# Substitutions in an antibody Fv designed against filamentous hemagglutinin

Target, bacterial filamentous hemagglutinin: MLGANGTKTASKTLWKGKGKERIDVENPNPGQRPGQVHYQDNKNNKYLYDPETKSFPNAPKSVNKMLSDKKFRAAIDKAMTKYLGE

Starting Fv, heavy and light variable domains: VH: QVQLQQSGPRLVRPSQTLSLTCAISGDSISSGNARWSWIRQSPSRGLEWLGRTKPPDPDNDDYAVSVKSRITVNPDTSRNQFTLQLNSVTPEDTALYYCARDGGTQGIIPFYFAYWGQGTLVTVSS VL: QSALTQPASVSGSPGQSITISCTGTSSDIGRLGFVSWYQQHPDKAPKVLLYEVNERPSGVSSRFSGSKSGNTASLTISGLQAEDQADYHCSSLKYDSKFVFGGGTKLTVL

Residues were numbered sequentially along each chain, not by an antibody scheme. Structures and effects on binding were all predicted computationally, not measured.

The site centred on a target strand spanning Asn44 to Leu48 and its neighbouring loops. Initially, heavy CDR-H2 hydrogen-bonded to target Asn45 and Tyr47, while CDR-H3 covered target Lys46 and Leu48. The light chain lay against target Pro34 and Leu48 and formed salt bridges with target Arg33, Asp50 and Glu52. Each variant was built on and compared with the reference, the best design up to that point.

## Heavy Asn60→Met

Heavy Asn60, in CDR-H2, hydrogen-bonded to target Asn45 and Tyr47 and rested against the latter. Methionine left predicted affinity essentially unchanged and was not retained. It lay against target Asn58, Ala59 and Pro60 instead, while light Glu55 gained a salt bridge to target Arg33. These gains may have offset the lost hydrogen bonds.

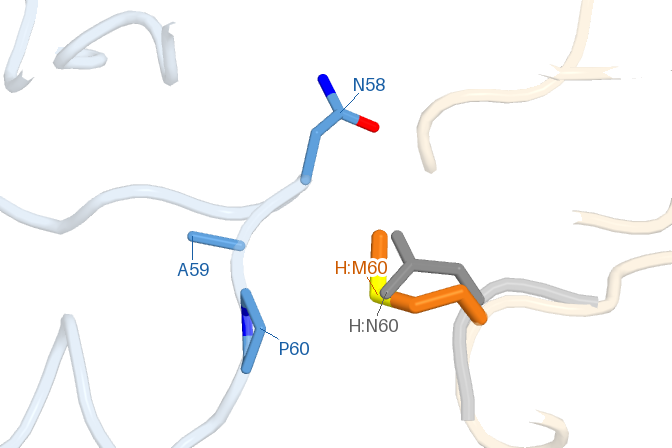
Heavy Asn60→Met, with the old binder overlaid on the new pose, showing the old side chain in gray, the new in orange, and target Asn58, Ala59 and Pro60 in blue. Here and below, any dashes link polar atoms that lie close in one sampled model; a bond that most other predictions lack is treated as absent in the text.

## Heavy Ile109→Gln and Phe111→Met

In CDR-H3, heavy Ile109 contacted target Lys46 and Leu48, and heavy Phe111 also met Leu48. With both replaced, the modelled interface improved, and this variant became the reference. Gln109 stayed against target Lys46, whereas Met111 had no consistent partner. The pose shifted: light Arg31 exchanged target Asp50 and Glu52 for contact with Met1, a backbone hydrogen bond to Leu2 and a salt bridge to Glu86. This repositioning may explain the gain, which could not be assigned to either change alone.

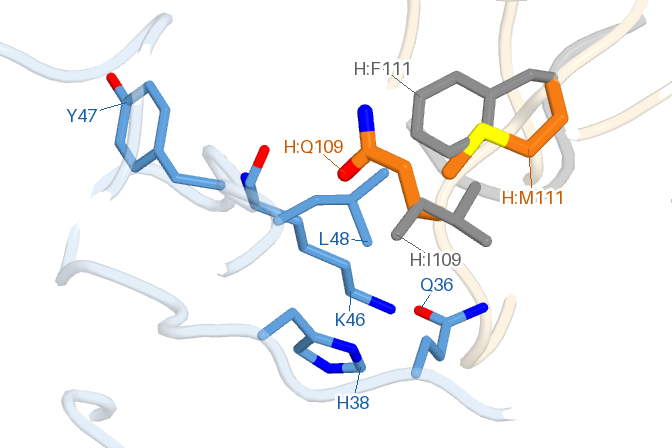
Heavy Ile109→Gln and Phe111→Met with target Gln36, His38, Lys46, Tyr47 and Leu48.

## Heavy Arg52→Ser and Gly107→Ser

Heavy Arg52, in CDR-H2, grazed target Asn58, and the backbone of heavy Gly107, in CDR-H3, hydrogen-bonded to target Lys46. The double serine variant ranked far lower. It could not be placed reliably on the target. The loops may have needed glycine's backbone freedom or arginine's support, but the two effects were not separated.

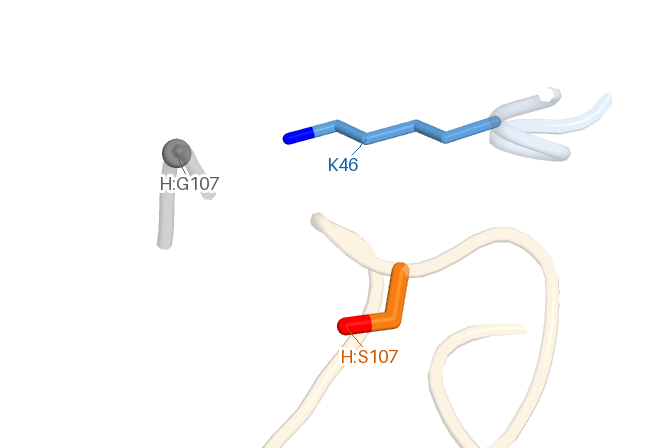
Heavy Gly107→Ser near target Lys46, with the variant overlaid on the reference pose.

## Light Phe34→Val

Light Phe34, in CDR-L1, lay across target Pro34, Gln36 and Leu48. Predicted affinity decreased sharply with valine. No dependable pose emerged, but a short, branched side chain probably could not span the surface that the ring had covered.

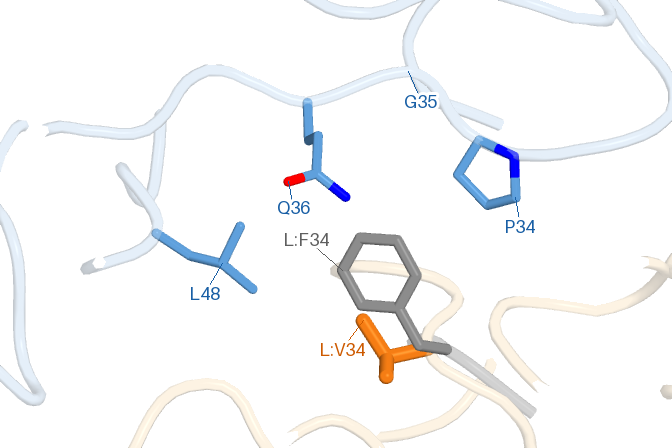
Light Phe34→Val with target Pro34, Gly35, Gln36 and Leu48.

## Heavy Gly32→Tyr

Heavy Gly32, in CDR-H1, made only glancing contact with target Lys43 and Asn44. On changing it to tyrosine, the modelled interface deteriorated severely. The pose became uncertain, perhaps because there was no room for a ring or because the loop's shape required glycine.

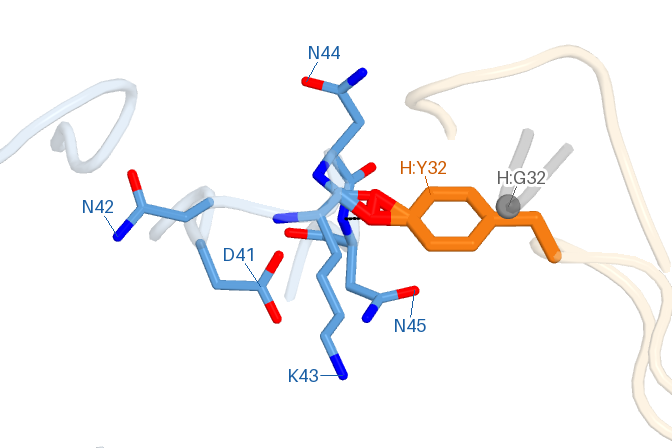
Heavy Gly32→Tyr beside target Asp41 through Asn45.

## Heavy Gln109→Arg

Heavy Gln109 rested against target Lys46. The arginine variant ranked lower, so glutamine stayed. Its contacts could not be assigned with confidence. Repulsion from the lysine was a plausible cause, since isoleucine and glutamine, both uncharged, had been accommodated here.

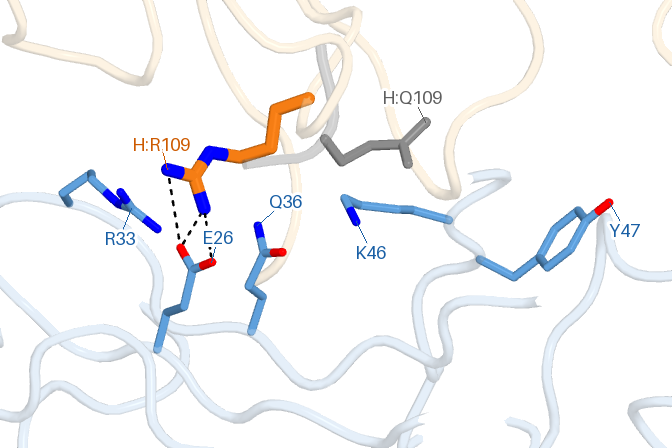
Heavy Gln109→Arg with target Glu26, Arg33, Gln36, Lys46 and Tyr47.

## Light Ser97→Asn

Light Ser97, in CDR-L3, touched and hydrogen-bonded to target Asn58. Asparagine decreased predicted affinity, and the reference stood. The longer side chain still touched Asn58 but lacked the hydrogen bond, whose loss probably explained the cost in this setting.

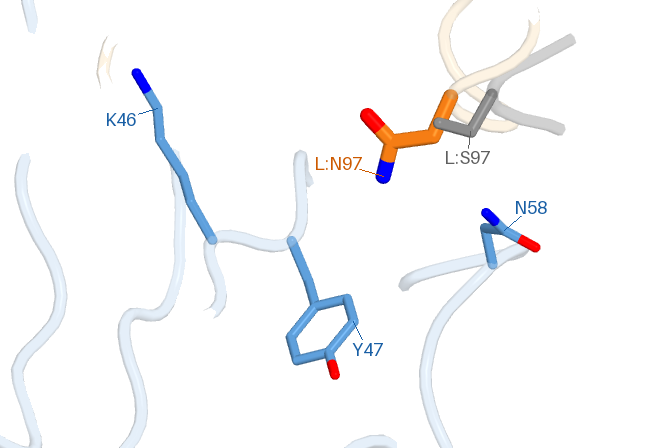
Light Ser97→Asn with target Lys46, Tyr47 and Asn58.

## Light Phe34→Tyr

This change added a hydroxyl to the light Phe34 ring, which covered target Pro34, Gln36 and Leu48. The modelled interface deteriorated. Tyrosine kept contact with Leu48 and hydrogen-bonded to Gln36 but lost Pro34, suggesting that the polar bond was worth less than the nonpolar packing it displaced.

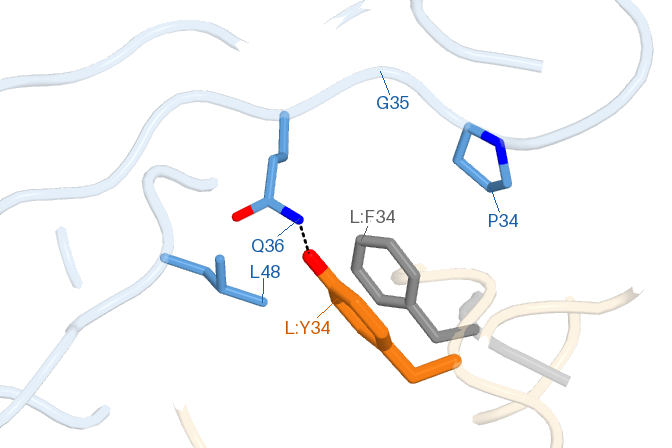
Light Phe34→Tyr with target Pro34, Gly35, Gln36 and Leu48.

## Light Leu32→Ile

Light Leu32, in CDR-L1, sat against target Leu2 and Pro51. Its isomer ranked lower. Isoleucine kept Leu2 but traded Pro51 for target Asp50, while light Tyr95 gained contact with target Pro57. Branching nearer the backbone likely fitted the nonpolar patch less well.

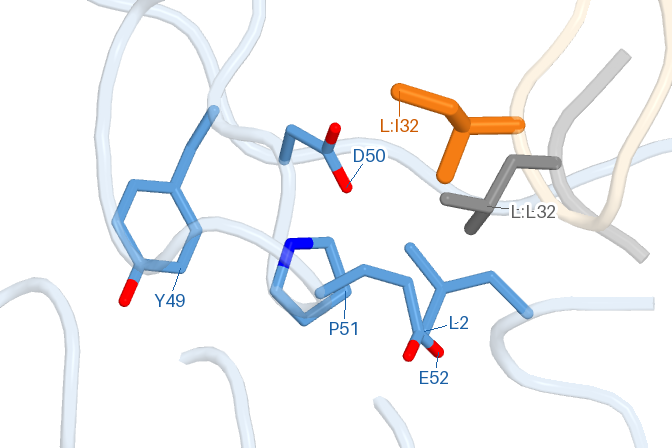
Light Leu32→Ile with target Leu2 and Tyr49 through Glu52.

## Heavy Pro110→Arg

Heavy Pro110, in CDR-H3, had no persistent contact with the target. With arginine, predicted affinity increased, and the change was carried forward. Arg110 lay near target Arg33 and Lys46, both also positive, so its contacts did not explain the gain. Attraction to nearby target Glu26 or release of proline's backbone constraint may have contributed.

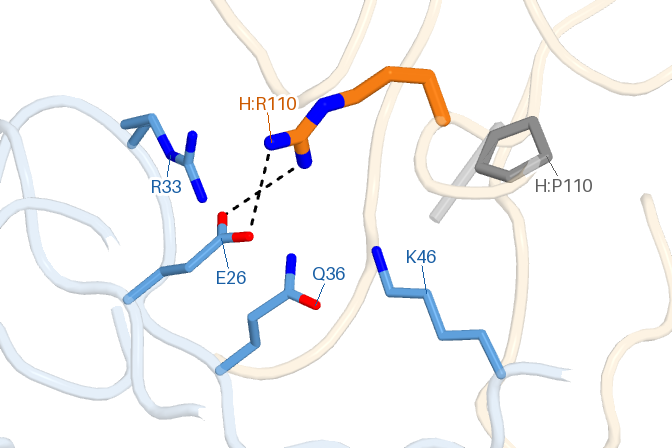
Heavy Pro110→Arg with target Glu26, Arg33, Gln36 and Lys46.

## Light Leu32→Tyr

Tyrosine replaced light Leu32 where it met target Leu2 and Pro51. This variant ranked far below the reference. It had no reliable pose; together with the isoleucine result, this suggested a snug space suited to leucine's size and shape.

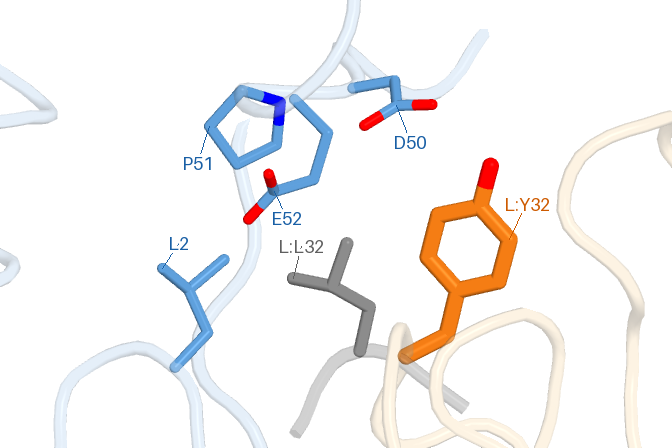
Light Leu32→Tyr overlaid on the reference pose, with target Leu2, Asp50, Pro51 and Glu52.

## Light Ser97→Asn alongside heavy Arg110

In the reference containing heavy Arg110, light Ser97 no longer contacted the target consistently. Changing it to asparagine improved the modelled interface and gave a new reference. Asn97 only brushed target Lys46, but contacts formed elsewhere: heavy Gly32 and Lys54 gained hydrogen bonds to target Asn44 and the Lys43 backbone, respectively, and heavy Asn60 settled against target Asn45. With no serine hydrogen bond left to lose, an indirect benefit may have prevailed.

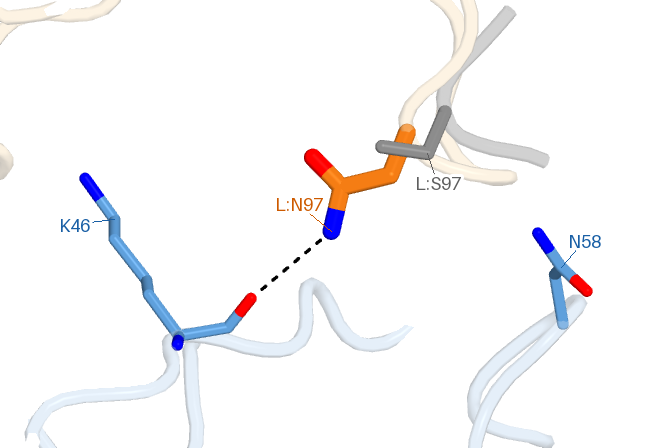
Light Ser97→Asn with target Lys46 and Asn58.

## Heavy Arg110→Glu

Heavy Arg110 now formed a salt bridge with target Glu26, while remaining near target Arg33 and Lys46. Reversing its charge greatly decreased predicted affinity. Glutamate found no stable partner, and heavy Gln109 lost its backbone hydrogen bond to target Lys46, although light Glu52 gained packing against target Arg33. Pairing with Glu26 apparently mattered more here than the neighbouring positive charges.

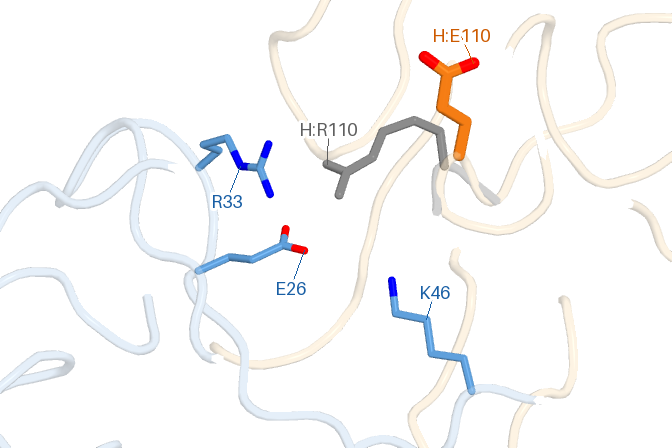
Heavy Arg110→Glu with target Glu26, Arg33 and Lys46.

## Heavy Asp57→Tyr

Heavy Asp57, in CDR-H2, hydrogen-bonded to target Asn45 and leaned on target Lys43, close to the like charge of target Asp41. The tyrosine variant ranked much lower. Its placement was uncertain, but added bulk and loss of the aspartate's hydrogen bond probably outweighed any relief from repulsion.

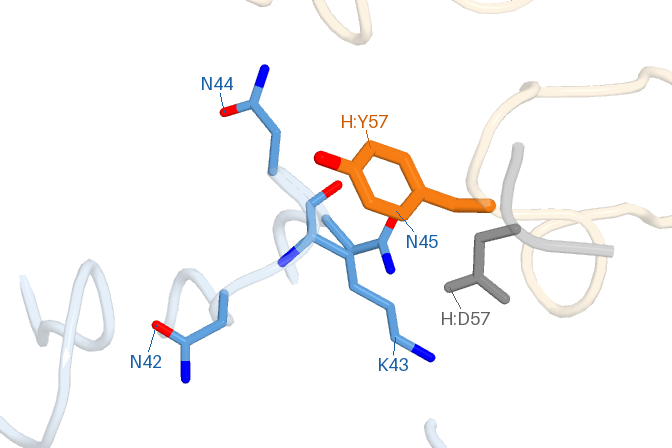
Heavy Asp57→Tyr overlaid on the reference pose, with target Asn42 through Asn45.

## Light Glu52→Arg

Light Glu52, in CDR-L2, formed a salt bridge with target Arg33 and lay near target Glu26. The modelled interface deteriorated drastically with arginine. No trustworthy pose remained, likely because attraction to Arg33 became repulsion, which the nearby Glu26 could not offset.

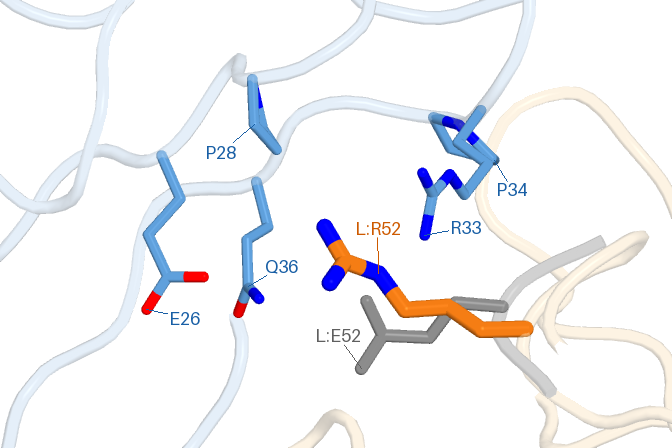
Light Glu52→Arg with target Glu26, Pro28, Arg33, Pro34 and Gln36.

## Heavy Ile109→Gln, Pro110→Arg and Phe111→Met with light Ser97→Asn

The best design carried these four changes and ranked far higher than the start, with a confidently predicted interface.

Final Fv: VH: QVQLQQSGPRLVRPSQTLSLTCAISGDSISSGNARWSWIRQSPSRGLEWLGRTKPPDPDNDDYAVSVKSRITVNPDTSRNQFTLQLNSVTPEDTALYYCARDGGTQGIQRMYFAYWGQGTLVTVSS VL: QSALTQPASVSGSPGQSITISCTGTSSDIGRLGFVSWYQQHPDKAPKVLLYEVNERPSGVSSRFSGSKSGNTASLTISGLQAEDQADYHCSSLKYDNKFVFGGGTKLTVL

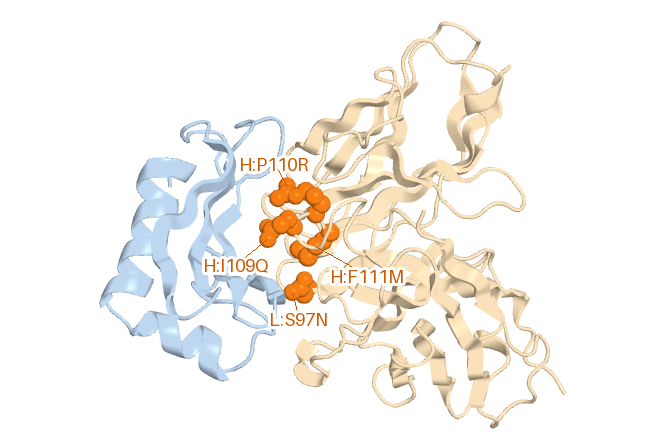
The final complex, with the target in pale blue, the binder in pale orange and side chains differing from the start as orange spheres.

On the light chain, the predictions favored closely fitted nonpolar side chains: phenylalanine at 34 over target Pro34, Gln36 and Leu48, and leucine at 32 against target Leu2 and Pro51. Even conservative replacements ranked lower. Light Arg31 also paired with target Glu52 and Glu86, although it was never varied. Asparagine at light 97 was favored only in the heavy Arg110 background, where serine had already lost its hydrogen bond.

On the heavy chain, the favored design met target Lys43 through Tyr47 with hydrogen bonds from Gly32, Lys54, Asp57, Asn60 and Gln109, the last introduced together with Met111. Position 60 tolerated methionine. The target's mixed charges were best matched by a positive residue at heavy 110 for Glu26 and a negative one at light 52 for Arg33.

The predictions disfavored reversing either charge, placing arginine at heavy 109, changing heavy Arg52 and Gly107 together to serine, and introducing a bulky tyrosine at heavy 32, heavy 57 or light 32.